Scientist: Which surface of the target, the sulfur carrier subunit of molybdopterin synthase, does this minibinder cover?

Colleague: It covers an exposed patch of strands, the start of a short helix and the glycine-rich C-terminal tail. All structures here, and every gain, loss or lack of change, come from computation rather than measurement.

Scientist: The target sequence is MMVTVRLPGSLRSFAGNKSECSMDGATVDEVLQNLTKQYAGLRFQLYAESGELRRFVNIFVNKDDIRGLHAGHTNVRTGDVISIIPSIAGG

The starting binder is PSPEEIRQRIRALPLLATTKEQVDDNLEFARDVAEDSPKKKEKFKIIEEIEKLNEQIKALVPEVPNLPFEEIRKKVRPLVKEIAEKLDKVRN

Here is the predicted structure of the unmutated complex.
């Protein structure tokens, strides 16, 4: 499945200053693993040392939060858009 | 204030810059959601409220040399909480 990954402004410097990337994968996990293989700096921004997504990283497939679906196992289809949106920490 | 105190106070600048960037990222997505929503007018009114709250955060930048870091954090936290709550209303 070829999907678009939209990067927030805060992460673009880790992905060659791209706002969007085309990635292969059948699930959100597969797409994000392929993304972070291509851009190693993104791995440390998205994943904790445990290997889990950082809890301040929100992932949407199109307009739907994957936490309300199947989380990383959420299926994707060609033409889907995965949006990576950081939570607002505020210190 | 001592040079060490000034150095502590300017640590608020990265906090404010990071907060603004995170709010901007969330607003970009929220506008996309609102545009496609049957409640478009209502959601864009909420987005306008978020933008006004973000302006209050931005207005803290000139306060940084005059306030302890902790006082800036105390002002930022309730604005962030309100912004987060309003973002949830737009996304749902």
């Amino acid at each position: 499945m070829m999907v678009t990954v939209r990067l927030p402004g805060s992460l673009r410097s880790f992905a060659g200053n791209k706002s969007e990337c085309s990635m292969d994968g059948a699930t959100v996990d597969e797409v994000l693993q392929n993304l972070t293989k291509q851009y190693a700096g993104l791995r440390f921004q998205l994943y904790a040392e445990s290997g889990e997504l950082r809890r301040f990283v929100n992932i949407f497939v199109n307009k739907d939060d994957i936490r309300g679906l199947h989380a990383g196992h959420t299926n994707v289809r060609t033409g889907d858009v995965i949006s990576i949106i950081p939570s607002i920490a505020g210190g | 204030p001592s040079p060490e105190e000034i150095r502590q106070r300017i640590r608020a600048l990265p906090l404010l810059a990071t907060t603004k960037e995170q709010v901007d990222d969330n607003l970009e997505f929220a506008r996309d959601v609102a545009e496609d929503s049957p409640k478009k007018k209502e959601k864009f009114k909420i987005i306008e409220e978020i933008e006004k709250l973000n302006e209050q955060i931005k207005a803290l930048v000139p306060e940084v040399p005059n306030l302890p870091f902790e006082e800036i954090r105390k002002k930022v936290r309730p604005l962030v909480k309100e912004i987060a709550e309003k973002l949830d209303k737009v996304r749902n």

What happens with V23W/F29R/V33W? Binder V23 touches target I88, V33 touches target K63, and F29 lies against target F60, K63, S83 and I85.

Colleague: Predicted binding is greatly reduced, and the variant cannot be placed reliably. Putting charge on a largely hydrophobic patch, with two bulky rings nearby, probably spoils the fit.

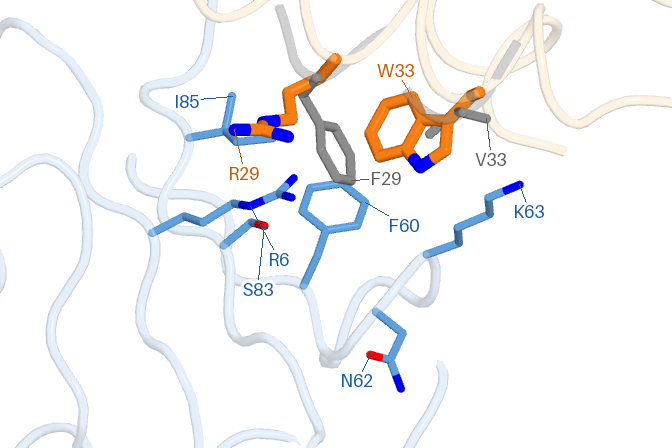
F29R and V33W near target F60, K63 and I85, with old side chains gray, new ones orange and target residues blue. The close-ups each come from a single predicted structure, whose polar contacts are dashed; the text follows the consensus of the predictions, so the two can differ.

Scientist: And Q22F/N26Y/F29V? Binder Q22 and N26 both touch target I88 and hydrogen-bond to the tail backbone, at A89 and P86 respectively.

Colleague: Computed binding goes down sharply, again with no dependable docking. The rings may not reproduce those amide bonds, and valine offers the strands less surface than phenylalanine.

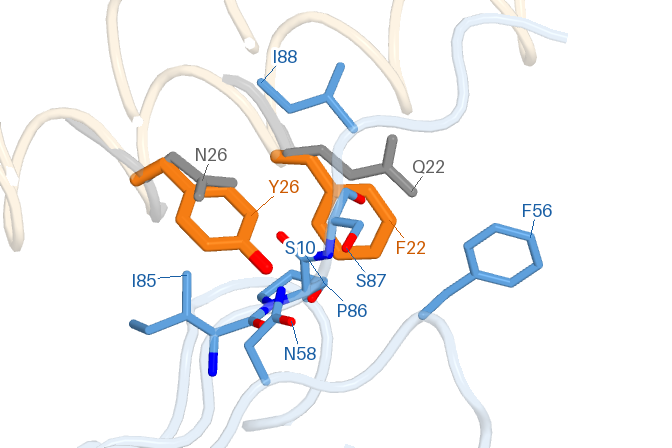
N26Y and Q22F, laid onto the earlier design's pose, near target I85, P86 and I88.

Scientist: What about D25E/D32M/D36S? Binder D25 touches target P8 and P86 and hydrogen-bonds to S10 and the G9 backbone. Binder D32 forms a salt bridge with target R6, and D36 grazes target K63.

Colleague: That is a predicted loss. E25 keeps the contacts and adds a bond to the target's S10 backbone, M32 merely rests against R6, and S36 is out of reach. Removing acids near basic target residues may matter, but no mutation is isolated.

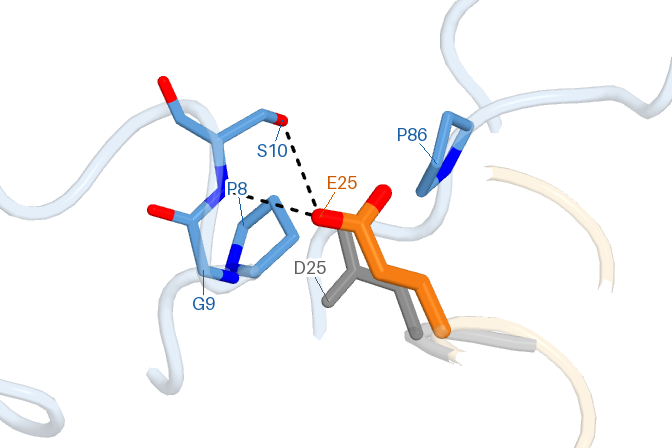
D25E with target P8, G9, S10 and P86.

Scientist: How does E21H/D25W/V33W fare? Binder E21 touches target S10, beside D25's hydrogen bonds.

Colleague: It is predicted to weaken binding severely, leaving the placement uncertain. Aspartate suits the start of a helix, where backbone NH groups need acceptors, and tryptophan presumably cannot fill that role.

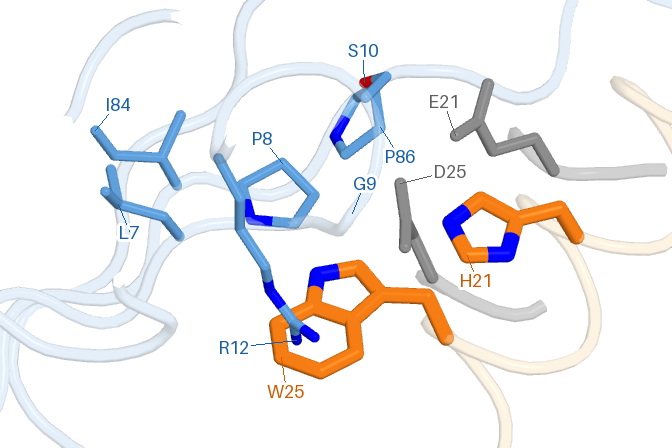
D25W and E21H near target P8, G9, S10 and R12.

Scientist: And F29V/R77K/V80I? In the binder's third helix, R77 hydrogen-bonds to the target's G91 backbone, and V80 meets target I88 and G90.

Colleague: A large predicted loss, with no trustworthy arrangement. The other two mutations are conservative, so I suspect F29V, which has now appeared in both this and an earlier poorly placed variant.

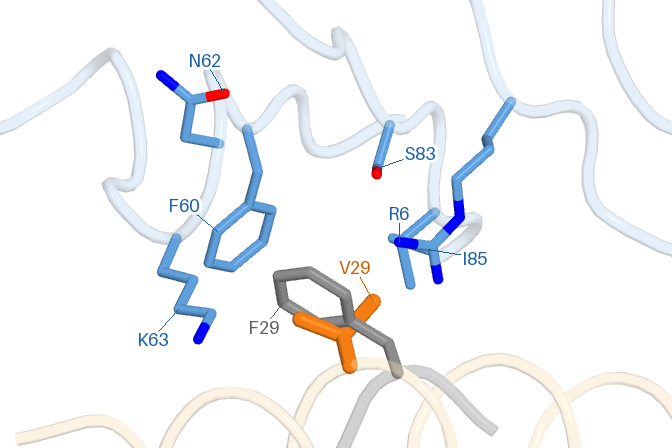
F29V near target F60, S83 and I85.

Scientist: What does R77F/R91L do? Besides R77's hold on the tail, it changes binder R91, which lies against target F60.

Colleague: Predicted binding is reduced. F77 makes no lasting contact, L91 only brushes target F60, and binder V76 loses target G90. The tail's end probably prefers a hydrogen-bond donor to a ring.

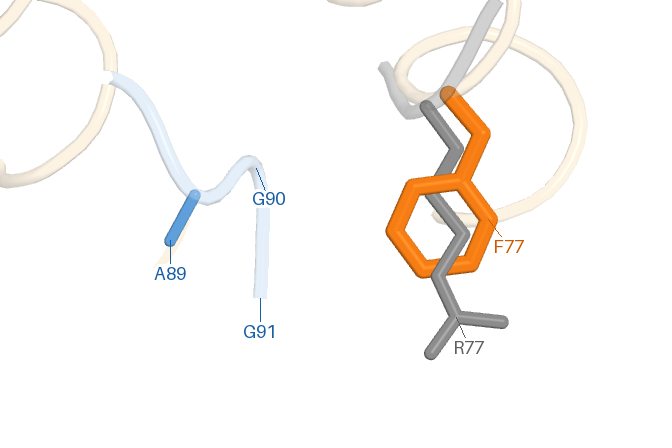
R77F near target A89, G90 and G91.

Scientist: Next is E21Q/D32K/A84K. Binder E21 touches target S10, D32 pairs with target R6, and A84 has no steady partner.

Colleague: Predicted binding is improved, and this replaces the starting design as the running best. Q21 still touches S10, while K84 reaches target I88 and hydrogen-bonds to its backbone. That added grip plausibly outweighs K32 lying against the like-charged R6 and binder L15 losing target G90.

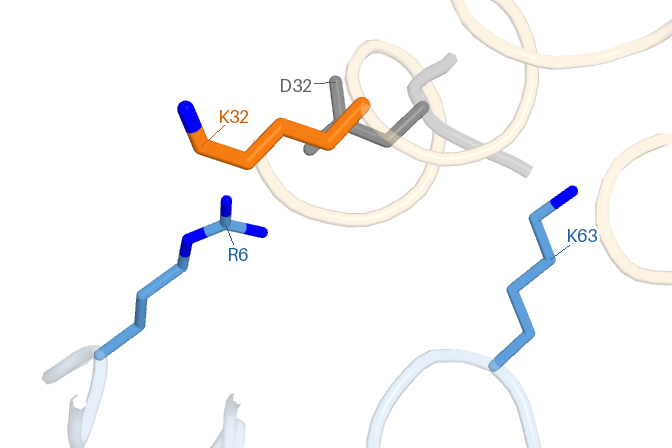
D32K with target R6 and K63.

Scientist: On that background, what about N26W/F29L? Binder N26 touches target I85 and I88 and bonds to the P86 backbone, and F29 covers target F60, S83 and I85.

Colleague: Computed binding drops steeply. W26 keeps its contacts and adds target N58 and F60, but L29 loses S83, and binder D25 loses P86 and a bond to S10. The larger ring may push its neighbours out of place.

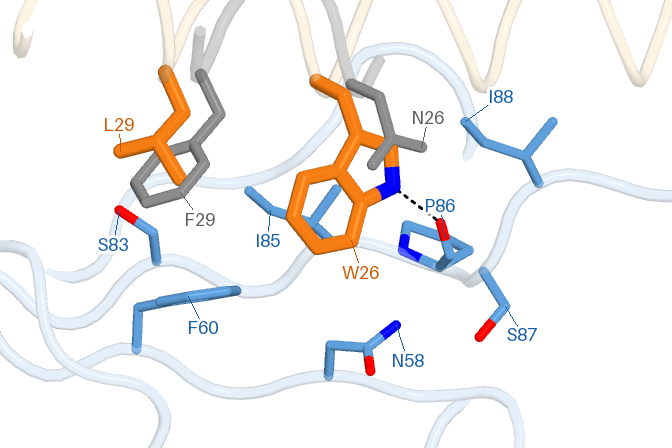
N26W and F29L with target N58, F60, I85 and P86.

Scientist: And L15N/Q22L/R77H? Binder L15 and R77 now just skim target G90 and G91, while Q22 touches target I88 and bonds to A89.

Colleague: This is predicted to weaken binding greatly. L22 touches target P86 and I88 without the hydrogen bond, and N15 and H77 sit clear of the target. Binder V76 and V80 lose tail contacts too, suggesting a looser hold overall.

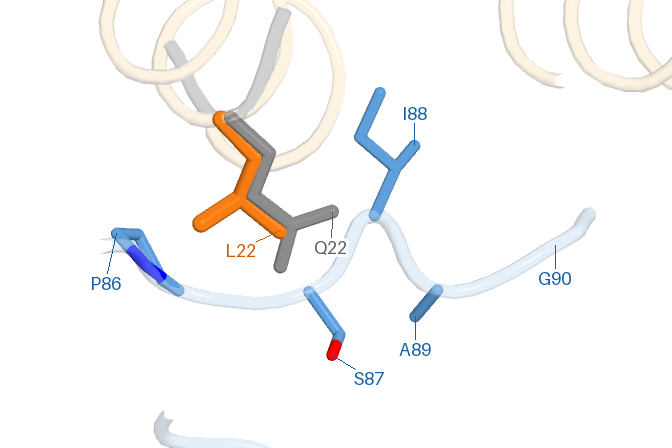
Q22L with target P86, I88 and A89.

Scientist: What about F29W/V80P, changing the binder's ring over target F60 and its valine against target I88 and G90?

Colleague: Predicted binding is much reduced. W29 trades target S83 for K63, P80 keeps only I88, and binder N26 loses target I85. Proline probably distorts the helix, so tryptophan cannot be judged separately.

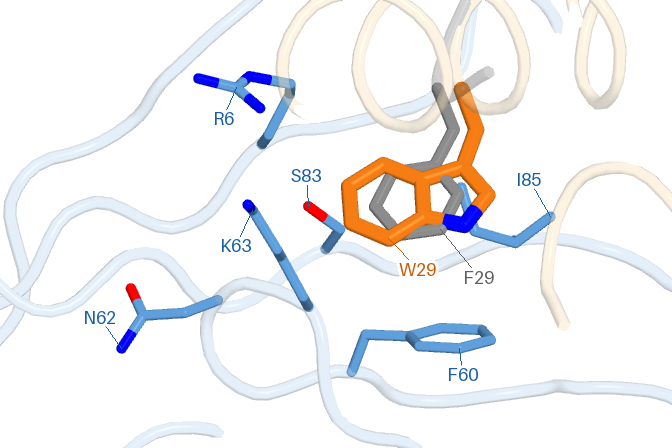
F29W with target F60, K63, S83 and I85.

Scientist: And K32G/R77L/V80A? Binder K32 rests against target R6, R77 skims the tail's end, and V80 supports the tail.

Colleague: Computed binding goes down. L77 does meet target G90, but G32 loses R6 and A80 hardly reaches I88 or G90. Both smaller residues likely leave gaps, and glycine also tends to destabilize helices.

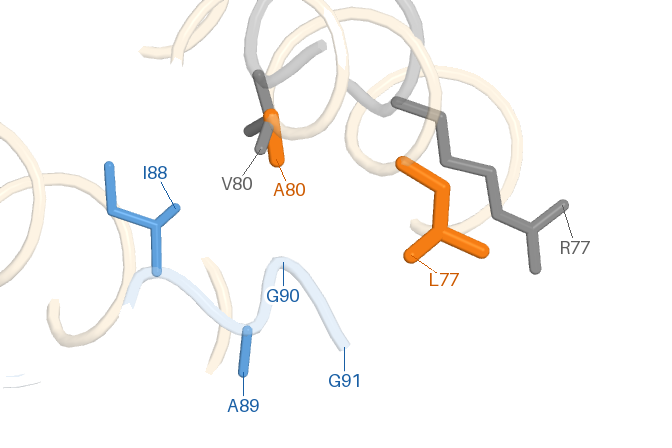
V80A and R77L near target I88, G90 and G91.

Scientist: How about N26H/K32E/P62K? Binder N26 bonds to target P86, K32 faces target R6, and binder P62, in the second helix, has no stable contact.

Colleague: It gives a large predicted loss, although E32 restores the salt bridge, binder D36 gains one with target K63, and H26 keeps its contacts. K62 stays off the target, and binder D25 loses P86. The contacts hardly explain a drop this size.

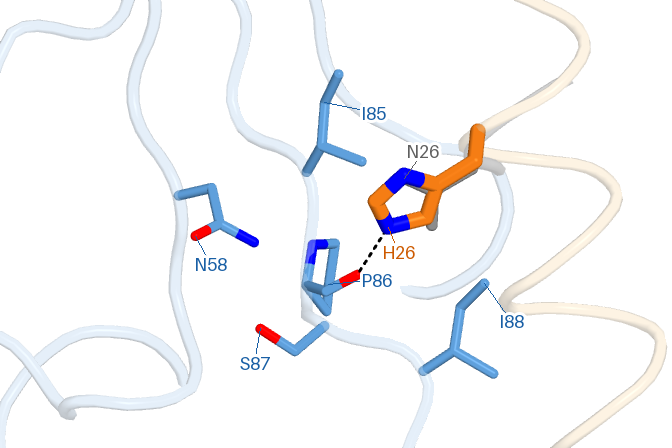
N26H with target I85, P86 and I88.

Scientist: And D25L/R73L/V76T? Binder D25 bonds to target G9 and S10, R73 bonds to the target's G91 backbone, and V76 touches target G90.

Colleague: Predicted binding falls heavily. L25 still meets target P8 and P86 but makes no hydrogen bonds, and L73 and T76 both let go of the tail. Losing polar anchors at two separate sites is the likely cause.

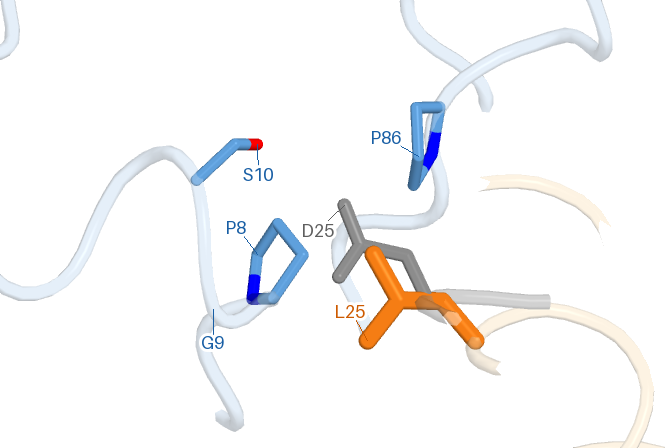
D25L with target P8, G9, S10 and P86.

Scientist: What happens with T19F/F29E/V80M? Binder T19 grazes target I88 and G90, F29 covers the strand patch, and V80 touches I88 and G90 more fully.

Colleague: Computed binding goes far down. E29 pairs with target R6 but gives up F60 and S83, F19 just brushes A89, and M80 loses G90. Binder K84 also loses its hydrogen bond. A salt bridge seems poor compensation for the lost ring and tail contacts.

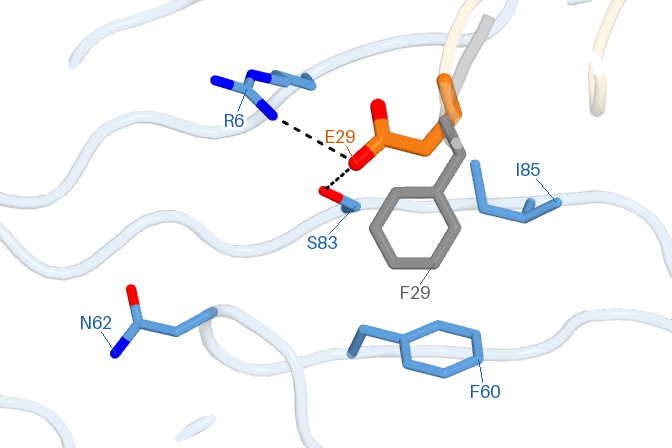
F29E with target R6, F60 and I85.

Scientist: And Q22V/E28Y/R91M? Binder Q22 bonds to target A89, E28 forms a salt bridge with target R12, and R91 touches target F60.

Colleague: The predicted loss is large. V22 touches target P86 and I88 without bonding to A89, Y28 turns to target R6, and M91 loses contact. As with leucine at 22, nonpolar contact may not replace the amide, though losing R12 could matter as well.

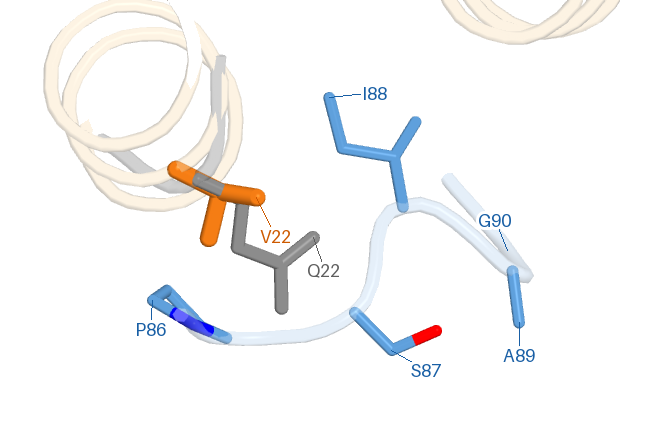
Q22V with target P86, I88 and A89.

Scientist: What about V80L/K84L/R91M? Binder V80 and K84 both meet target I88, with K84 bonding to its backbone, and R91 meets target F60.

Colleague: Predicted binding is strongly reduced. Both leucines touch I88, but the hydrogen bond goes, M91 is disengaged, and binder V76 loses target G90. That fits a useful role for the lysine's amino group without proving it.

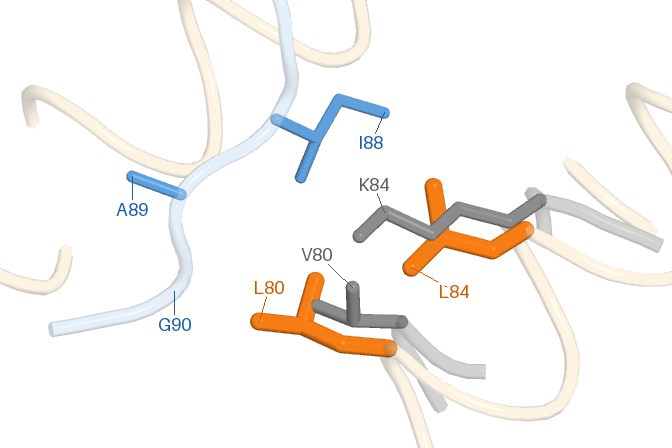
V80L and K84L with target I88, A89 and G90.

Scientist: And N26H/R91L, replacing the binder's amide at target P86 and its arginine at target F60?

Colleague: It is predicted to weaken binding. H26 keeps the backbone bond, and L91 has no lasting contact. Binder D25 loses P86, as in the other modelled complexes with a ring at 26, which hints at crowding.

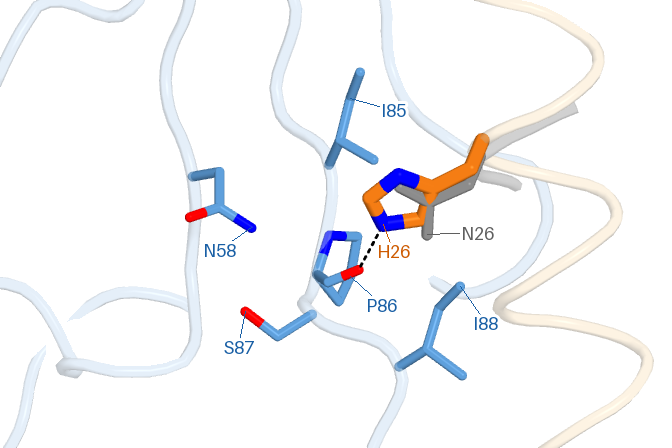
N26H with target N58, I85, P86 and I88.

Scientist: What about P1S/P14K? Binder P1 is at the N-terminus and P14 is in the first helix, and neither steadily touches the target.

Colleague: Computed binding goes up, making this the running best. Neither new residue contacts the target, but binder L15 regains target G90. Removing a helical proline may let that stretch settle better, though the contacts alone say little.

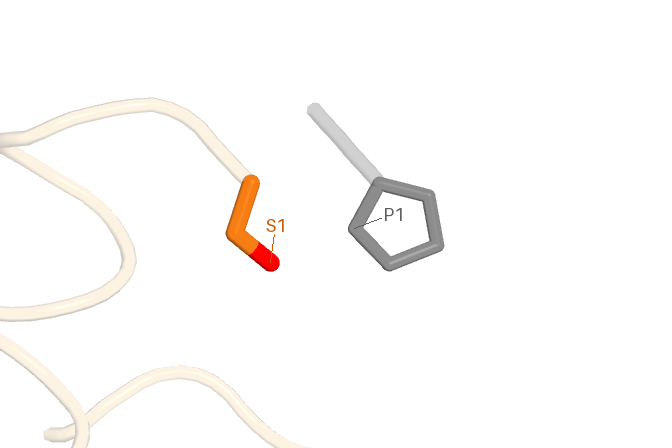
P1S, with the old binder laid onto the new pose and no target residue close enough to draw.

Scientist: And D24E/K32W/R91L on top of that? Binder D24 has no steady partner, K32 lies beside target R6, and R91 touches target F60.

Colleague: A predicted gain, so these mutations are carried forward. W32 spreads across target R6, N62 and V81, while E24 and L91 make no lasting contact. The ring probably helps by covering more surface and removing charge repulsion, although it is not tested alone.

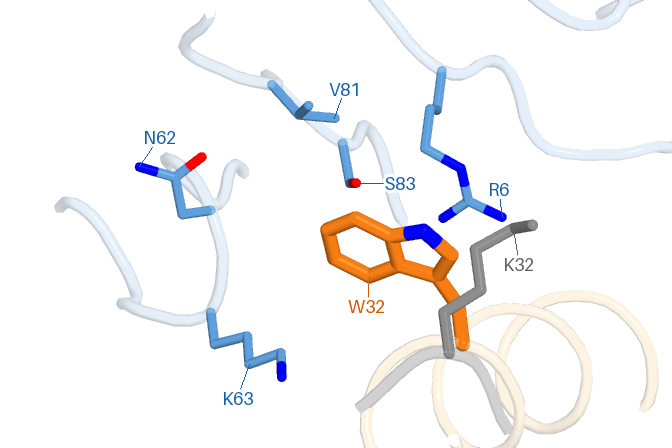
K32W with target R6, N62 and V81.

Scientist: Which design comes out best overall?

Colleague: That one, combining P1S/P14K/E21Q/D24E/D32W/A84K/R91L. Its predicted binding is greatly improved over the start, and its interface is modelled with confidence.

Its sequence is SSPEEIRQRIRALKLLATTKQQVEDNLEFARWVAEDSPKKKEKFKIIEEIEKLNEQIKALVPEVPNLPFEEIRKKVRPLVKEIKEKLDKVLN

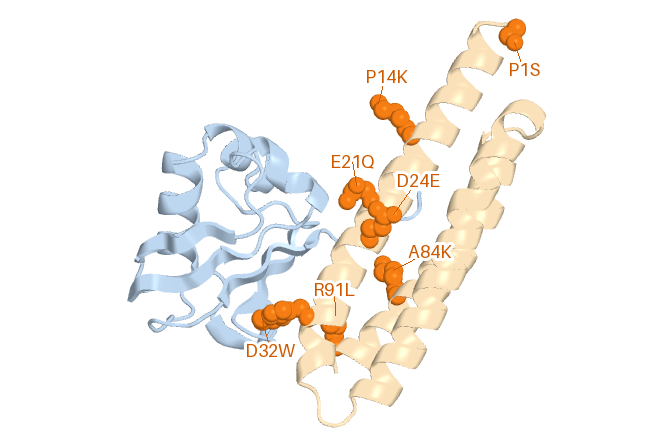
The final complex, with the target pale blue, the binder pale orange and side chains that differ from the start as orange spheres.

Scientist: So what does this target want from a binder?

Colleague: The predictions favor holding its tail with both hydrogen bonds and close nonpolar contact. Binder Q22 and N26 supply amides for the target backbone at A89 and P86, while long basic side chains reach the backbone at I88 (binder K84) and G91 (binder R73 and R77). Binder L15, V23, V76 and V80 provide the nonpolar support around target I88 and G90.

Beyond the tail, they favor aspartate at binder 25 for target G9 and S10, glutamate at 28 for target R12, phenylalanine at 29 over target F60 and I85, and tryptophan at 32 across target R6, N62 and V81. The salt bridge to R6 and binder R91's contact with F60 both appear dispensable.

Since the mutations come in groups, the warnings are inferences too. The predictions argue against nonpolar replacements at binder 22, 25 or 84, rings at 26, swapping out F29 or V80, and prolines within the contacting helices.